# Mutating a minibinder against a gammaproteobacterial SCP2 domain

The starting design is a 94-residue minibinder that sits on its target, an SCP2 domain-containing protein from Gammaproteobacteria, using its first helix, the following loop and its second strand.

Target sequence: MDITLLLNTWQEALKDRFRSGFLPIEDTIFQFQFEAQAEAPLFLTANQQAFALFPGTHQVPTLTLFVSDHATALRLLTGEEDGMTAFMAGSYRADGNIILSQLLLYVFQQPALLQTQEVID

Starting design: MKKYRMEITILVKDEDFLEVAYKASKFLRDVIDRFEGKIGIAVKIEQVGKGEKEVHLIFYSDDKSVLEKIKDLFKEYFKNFKGAIKKTVKISPN

Predicted complex (target, then binder):
């Protein structure tokens, strides 16, 4: 797949999901590496203001996620696939900090659907 | 930048680490959903010796009462977890 088209696809999928209210002021850099041979690496930067997508490999990422393919990574980011479930199933690995990887996936995920039933009551 | 810092530290054996990671992830999601905009979060994991990990969940806020509420929530999420060798919570000026 053309990398420009891929990055545009991710941008459109993520732009309305971005939640920055728990991020630090400095950039957090989420590096994605893929097991599928044809799937080029990309990284995402995020801070309290915005996120951005880039092709390739950052020199000093905050965290590297090793995922089966681009589609799986996008499902993880959007919450279509649960991060801990995918980790236990072997669909992705995080370099060093699995808890931080879960936190960073939540940047693009909506609040839990039933939070008002459980928290307020 | 934020006035207060809370550090939660959980010492566990490697064999119990995935259970801690699962519980911590659910706890952090709940914290984010409740307190987004009022907190900063940092996470560190350190290998301690051979076979133990120390998990650090760090929270920053200008509102100390928010940190107290997060502490209470942590206690609920971990109340039945028996694998922690040590759990500590410290709130201090940042």
């Amino acid at each position: 797949m053309d990398i420009t088209l891929l990055l545009n696809t991710w941008q459109e999928a993520l732009k309305d999901r971005f939640r920055s209210g728990f991020l630090p002021i400095e950039d957090t850099i989420f590096q994605f590496q893929f097991e599928a041979q044809a799937e080029a690496p990309l990284f995402l930067t995020a801070n309290q203001q915005a996120f951005a997508l880039f092709p390739g490999t950052h020199q000093v990422p905050t965290l590297t996620l090793f995922v089966s393919d681009h589609a799986t990574a996008l499902r993880l980011l959007t919450g279509e696939e649960d991060g801990m479930t995918a980790f236990m199933a072997g669909s992705y690995r995080a370099d060093g900090n699995i808890i931080l990887s879960q936190l960073l996936l939540y940047v693009f995920q909506q609040p839990a659907l039933l939070q008002t039933q459980e928290v307020i009551d | 930048m934020k006035k207060y810092r809370m550090e939660i530290t959980i010492l566990v054996k490697d064999e119990d680490f995935l259970e801690v990671a699962y519980k911590a992830s659910k706890f952090l999601r709940d914290v984010i959903d409740r307190f987004e905009g009022k907190i900063g979060i940092a996470v560190k994991i350190e290998q301690v010796g051979k076979g133990e990990k120390e998990v650090h969940l760090i929270f920053y806020s200008d509102d100390k009462s928010v940190l107290e509420k997060i502490k209470d929530l942590f206690k609920e999420y971990f109340k039945n977890f028996k694998g922690a060798i040590k759990k500590t919570v410290k709130i201090s000026p940042n």

All structures and binding effects described here are computed, and none has been measured.

Along the binder's first helix, F17, L18, A21 and Y22 cover a hydrophobic patch formed by target M84, F87, M88, I98 and I99. Binder S25, R29 and I32 continue past target Q102, L103 and Y106, and binder D33 and E36 form salt bridges with target R19. On the second strand, binder I41, V43 and I45 lie against target L103, I99 and N97.

Each trial mutates the binder and is compared with the parent, the best design up to that point.

## Trial 1: L28V

L28V shortens a first-helix leucine that only grazes target I99. Relative to the parent, it is predicted to bind worse. The valine reaches target L103, but binder I32 loses that same residue, A24 leaves target I99, and E36 loses its hydrogen bond to the backbone of target G21. New contacts between binder I41 and target F22 apparently do not compensate for these shifts.

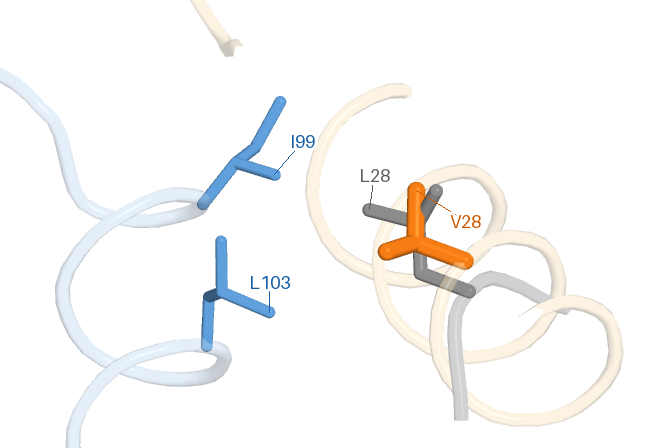
L28V beside target I99 and L103, with the old side chain in gray, the new one in orange and target residues in blue. Here and below, any dashes link polar atoms that lie close in one sampled model; the text follows the consensus of the predictions, so the two can differ.

## Trial 2: A24L

A24L enlarges a first-helix alanine that rests on target I99. The modelled variant shows essentially no change in affinity. Leucine meets the same isoleucine and finds no new partner, so the extra bulk seems to be tolerated without being useful.

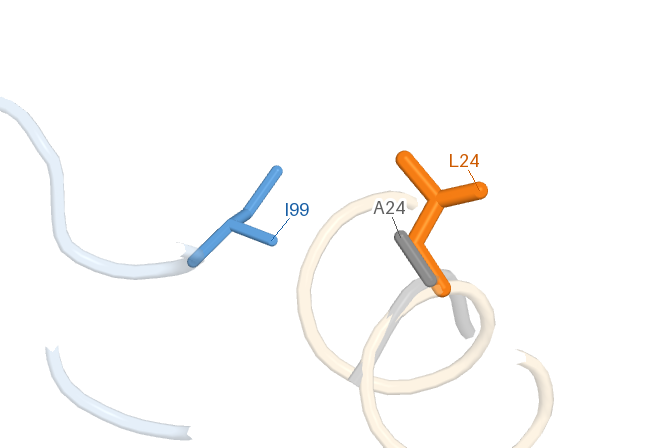
A24L with target I99.

## Trial 3: I32W and E36Q

I32W replaces a helix residue lying against target F22, L103 and Y106. E36Q neutralizes the loop glutamate that pairs with target R19 and touches target G21 and F22. Together they make predicted binding weaker. Tryptophan loses target Y106, glutamine keeps only target F22, and binder G37 gives up its backbone hydrogen bond to target G21. Either the large ring or the missing charge could be responsible.

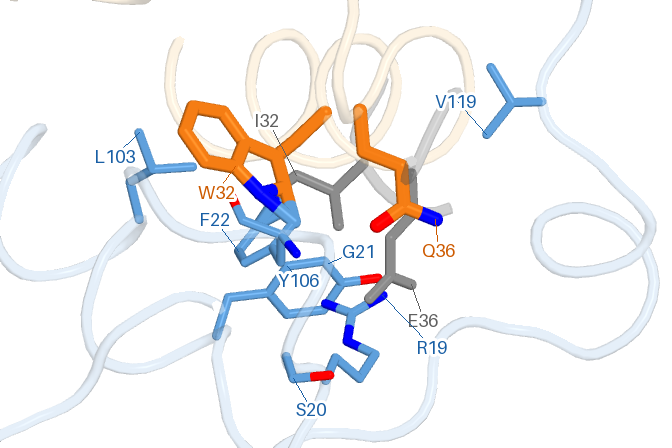
I32W and E36Q among target residues including R19, G21, F22, L103 and Y106.

## Trial 4: M6L and Y77H

M6L lies in the binder's first strand and Y77H in its second helix, and neither original residue makes lasting contact with the target. Computed binding holds. The replacements also stay off the interface, which probably explains the lack of effect.

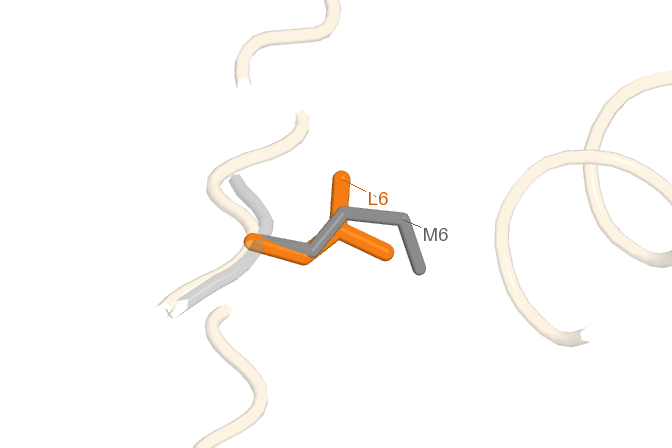
M6L, with no target residue near enough to be drawn.

## Trial 5: D33F and V43Y

D33F replaces the helix aspartate that pairs with target R19 and contacts target P111 and A112. V43Y replaces a strand valine that rests on target I99 and hydrogen bonds through its backbone to target N97. The result is predicted to be a far looser binder than the parent.

Both rings find partners: binder F33 meets target R19, F22, P111 and L114, while Y43 meets target N97, I99, L100 and L103. However, the salt bridge and backbone hydrogen bond disappear and the binder shifts, taking A21 and A24 off target I99 and L18 off target M88. The added bulk may pry the helix from its seat.

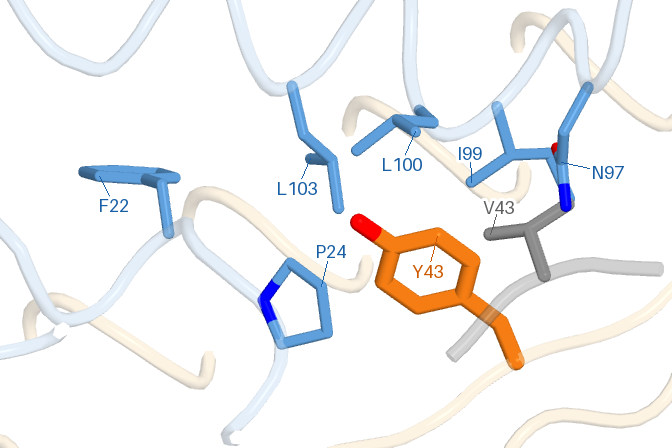
V43Y with target F22, P24, N97, I99, L100 and L103.

## Trial 6: Y22F and I41F

Y22F removes the hydroxyl from a helix tyrosine that touches target M84. I41F puts a ring on the second strand, where isoleucine touches target L103. In predicted binding, the pair is an improvement over the parent, and both mutations are carried forward.

The binder settles into a new position. Its F22 now contacts target M84, F87, M88 and Q102, a largely nonpolar site that may suit a ring with no hydroxyl to bury. Binder F41 spreads across target F22, L23, P24 and L103, and forms a backbone hydrogen bond with target I25. Binder K26, L28 and R29 gain contacts, while L18, A24 and D33 lose some. Either phenylalanine, or both, could account for the gain.

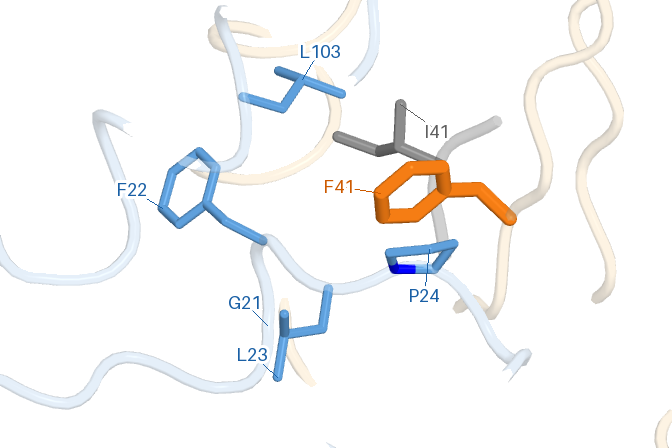
I41F with target G21, F22, L23, P24 and L103.

## Trial 7: A42F

A42F replaces a second-strand alanine that sits just within reach of target P24 and E26. The variant is predicted to bind worse than the parent. The ring lies against target E26, where it offers the carboxylate no conventional hydrogen bond and may shield it from water.

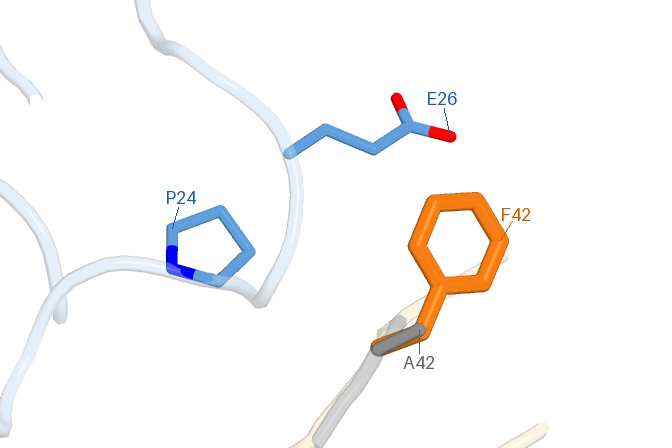
A42F beside target P24 and E26.

## Trial 8: K26L and I32T

K26L changes a helix lysine that leans on target M84, and I32T changes the isoleucine now touching target G21, F22 and L103. The prediction is a loss in affinity. Leucine keeps target M84, but threonine retains only target F22, and binder R29 loses its contact with that ring. A hydroxyl may be a poor match for this nonpolar spot, although K26L could also contribute.

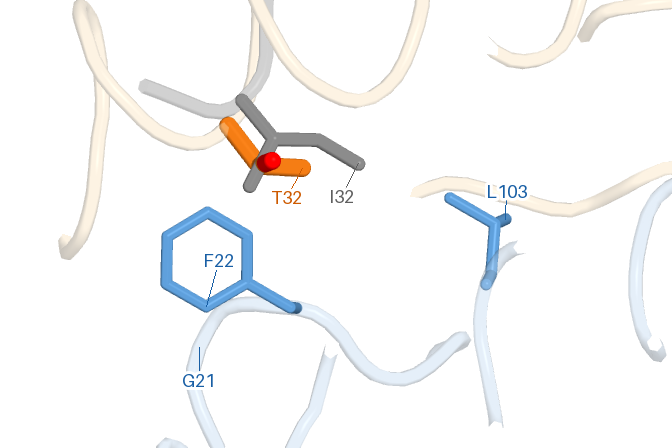
I32T with target G21, F22 and L103.

## Trial 9: A21L and R29W

A21L enlarges the helix alanine resting on target I99, and R29W replaces the arginine lying along target F22 and Y106. These mutations make modelled binding much weaker. Tryptophan keeps both of the arginine's partners, and leucine adds target F87 and I98. Meanwhile, binder L18 and F22 both lose target F87, and binder F22 also loses target Q102. The leucine may crowd its neighbours out of the patch, but its effect cannot be separated from the tryptophan's.

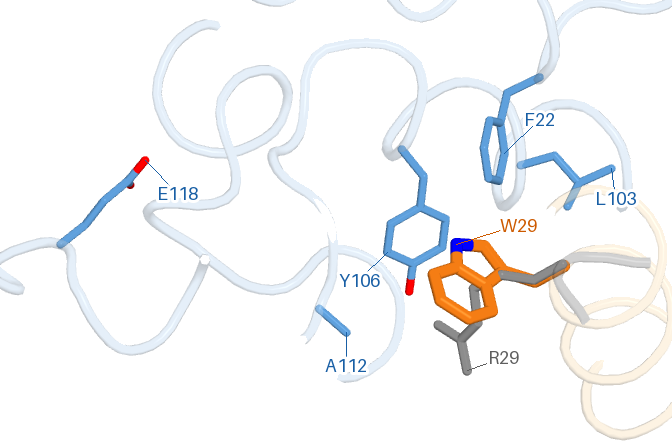
R29W among target residues including F22, L103 and Y106.

## Trial 10: D33G and K44E

D33G removes the helix side chain that pairs with target R19, and K44E reverses a strand charge at the fringe of target N97. Predicted binding stays about level, and the parent is retained. Glycine makes no lasting contact, glutamate remains peripheral, and the binder shifts, with R29 gaining a hydrogen bond to target Y106. The salt bridge from binder D33 thus appears dispensable in this setting.

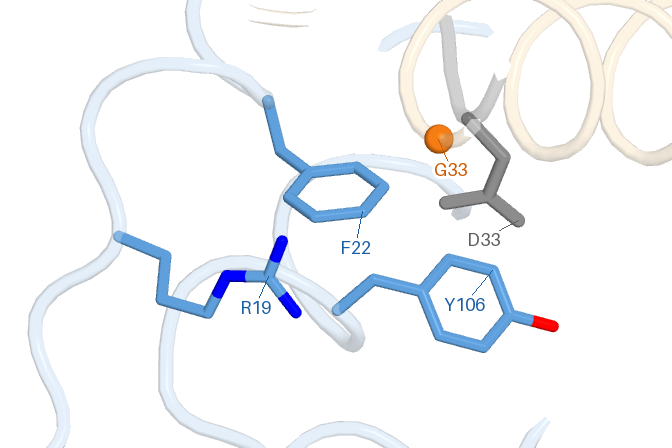
D33G with target R19, F22 and Y106.

## Trial 11: A42T

A42T returns to the strand alanine at the edge of target P24 and E26. The resulting design is expected to be a tighter binder and becomes the parent. Threonine hydrogen bonds to target E26, though binder V55 loses touch with target I99. Taken with A42F, this suggests that the glutamate prefers a small hydrogen-bond donor to a hydrophobic cover. Threonine is also well suited to strands.

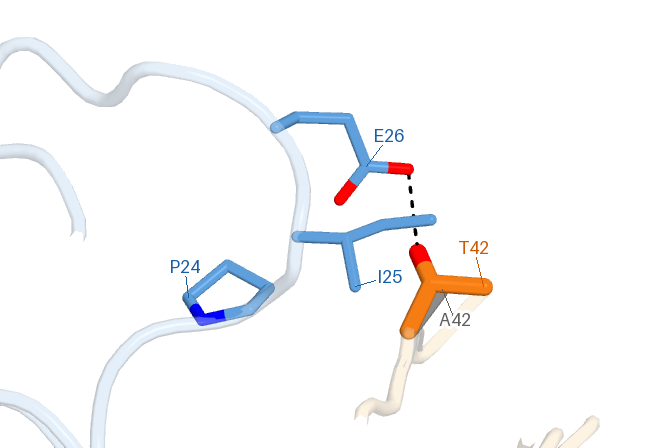
A42T with target P24, I25 and E26.

## Trial 12: E36I and I45M

E36I replaces the loop glutamate that pairs with target R19 and touches target G21. I45M changes a strand residue lying on target N97 and I99. In computed binding this is neither a gain nor a loss, so the parent stays. Methionine keeps the same partners, while isoleucine only skims target G21 and Q115. Both salt bridges to target R19, from binder positions 33 and 36, disappear. They may be worth little, or the methionine may offset their loss.

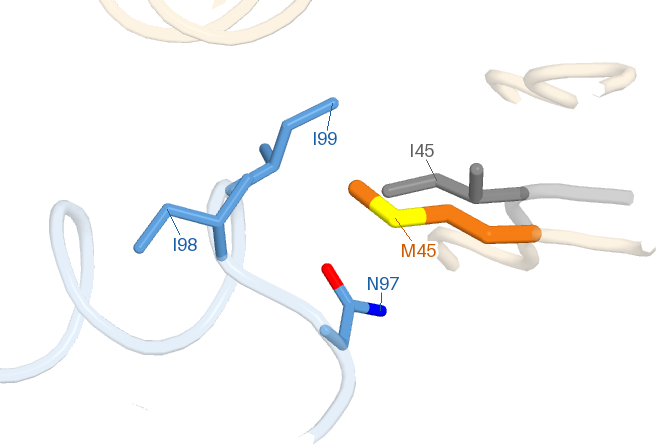
I45M with target N97, I98 and I99.

## Trial 13: T42Y and V43F

T42Y replaces the threonine bonded to target E26. V43F replaces the adjacent valine, which touches target I99 and L100 and makes the backbone hydrogen bond to target N97. The variant is predicted to bind far worse. No reliable bound arrangement emerges, so new contacts cannot be described. Rings at either position also feature in earlier losses, suggesting that this stretch of strand accommodates them poorly.

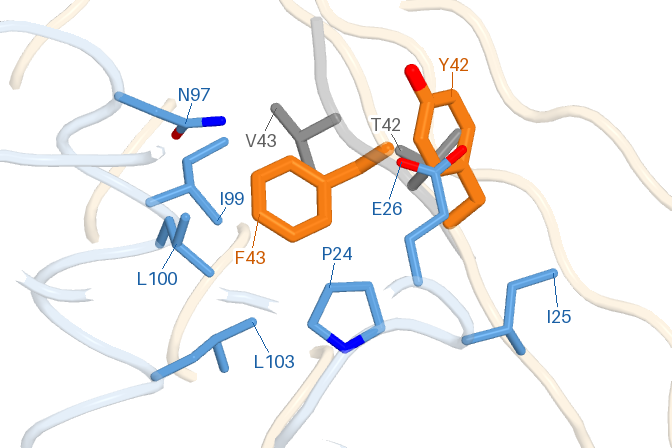
T42Y and V43F among target residues including E26, N97, I99 and L100.

## Trial 14: L28I

L28I changes the branching of a helix leucine that, in this parent, rests on target L103. The model gives about the same affinity, and leucine is kept. Isoleucine preserves the contact. Since valine was predicted to fare worse, side-chain size may matter more than branching here, although L28V had a different parent.

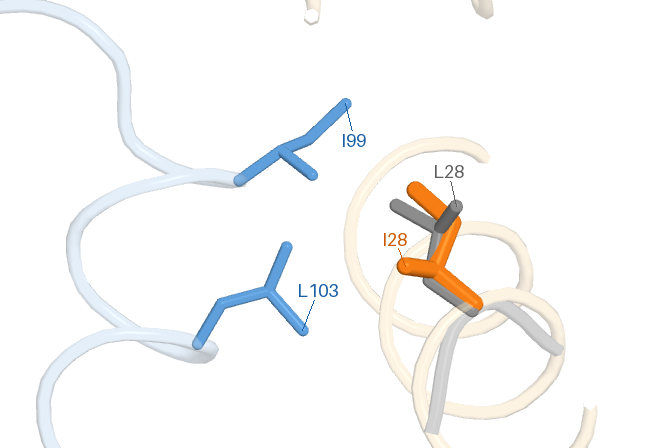
L28I with target I99 and L103.

## Trial 15: F22Y and F41I

F22Y and F41I restore the starting residues, replacing the binder rings that cover the patch around target M84 and F87 and the surface from target F22 to P24. The reversion makes predicted binding weaker. The binder shifts, tyrosine keeps only target M84, and isoleucine loses target L23, P24 and the backbone bond to I25. This supports the value of the phenylalanine pair, again without separating them.

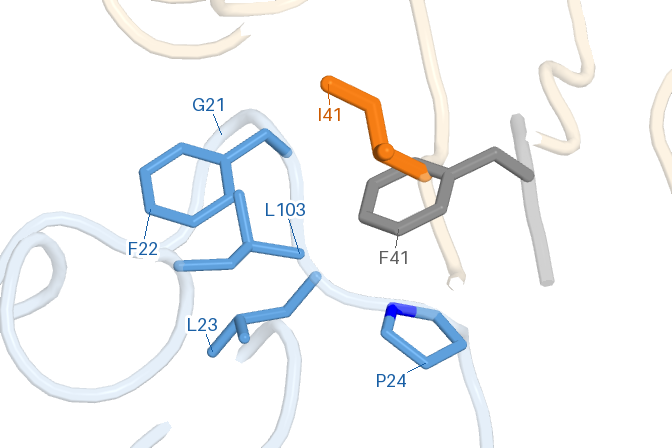
F41I with target G21, F22, L23, P24 and L103.

## Trial 16: S25T and I32V

S25T adds a methyl group to a helix serine touching target Q102, and I32V trims the isoleucine lying on target G21 and F22. Predicted binding improves, and both mutations are carried forward. Threonine now reaches target M84 and Y106 as well as Q102, while valine keeps the isoleucine's partners. The methyl plausibly fills a small gap, though the slimmer residue at position 32 may also help the helix settle.

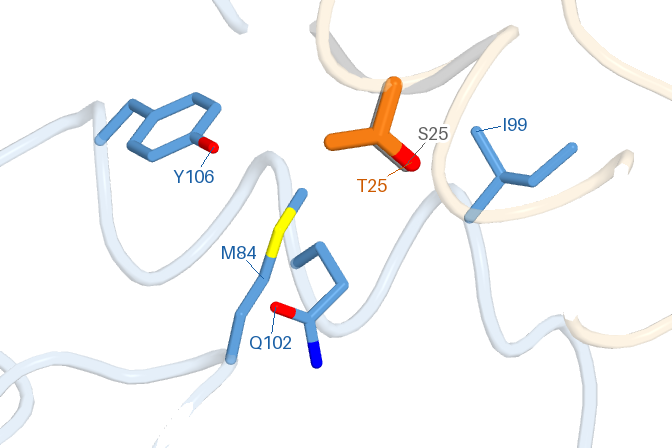
S25T with target M84, I99, Q102 and Y106.

## Trial 17: E36L and F41Q

E36L replaces the loop glutamate bonded to target R19 and G21. F41Q replaces the strand ring covering target F22, L23, P24 and L103. The computed result is a much looser binder than the parent.

Leucine makes only glancing contacts. Glutamine touches only target F22, and the backbone hydrogen bond moves there from target I25. Binder T25, R29 and V32 also lose contacts. Because the variant containing E36I held level, losing the ring is the likelier cause, though this trial does not isolate it.

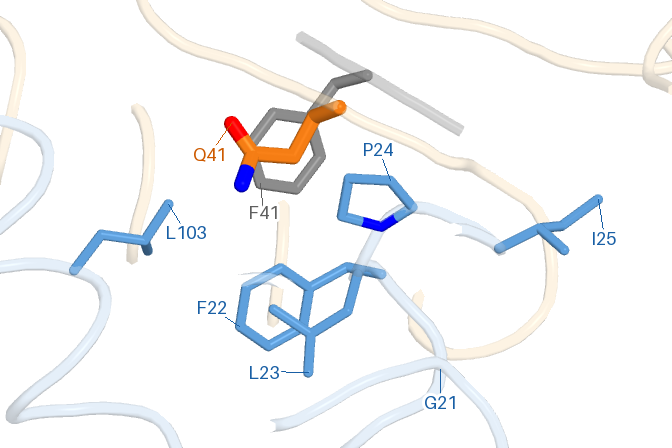
F41Q with target G21, F22, L23, P24, I25 and L103.

## The final design

The best design is the one from trial 16, carrying Y22F, S25T, I32V, I41F and A42T. It is predicted to bind far better than the starting design, and its interface is modelled with confidence.

Final sequence: MKKYRMEITILVKDEDFLEVAFKATKFLRDVVDRFEGKIGFTVKIEQVGKGEKEVHLIFYSDDKSVLEKIKDLFKEYFKNFKGAIKKTVKISPN

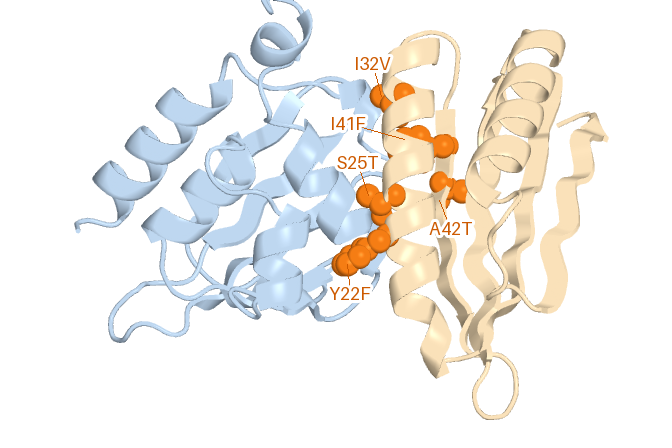
The final complex, with the target in pale blue, the binder in pale orange and the side chains that differ from the start as orange spheres.

## What this target wants from a binder

The predictions favor phenylalanine at binder positions 22 and 41 together, one on the patch around target M84, F87 and M88, the other across target F22, L23, P24 and L103. Between these sites they favor a closely fitted helix: alanine at 21 against target I99, threonine at 25 against target Q102 and Y106, leucine or isoleucine at 28 against target L103, and valine at 32 against target G21 and F22. Binder F17, L18 and R29 complete that face.

On the strand, they favor threonine at binder position 42 to hydrogen bond with target E26, and a compact valine at 43 whose backbone bonds to target N97. The salt bridges to target R19 appear less important.

The main thing to avoid is added bulk where the fit is already close. Variants with new rings at binder positions 29, 32, 33, 42 or 43, or leucine at 21, are all predicted to bind worse, as are those with polar residues at 32 or 41. Most of that evidence comes from paired mutations, so it is firmest at position 42, where single changes favor the small polar side chain.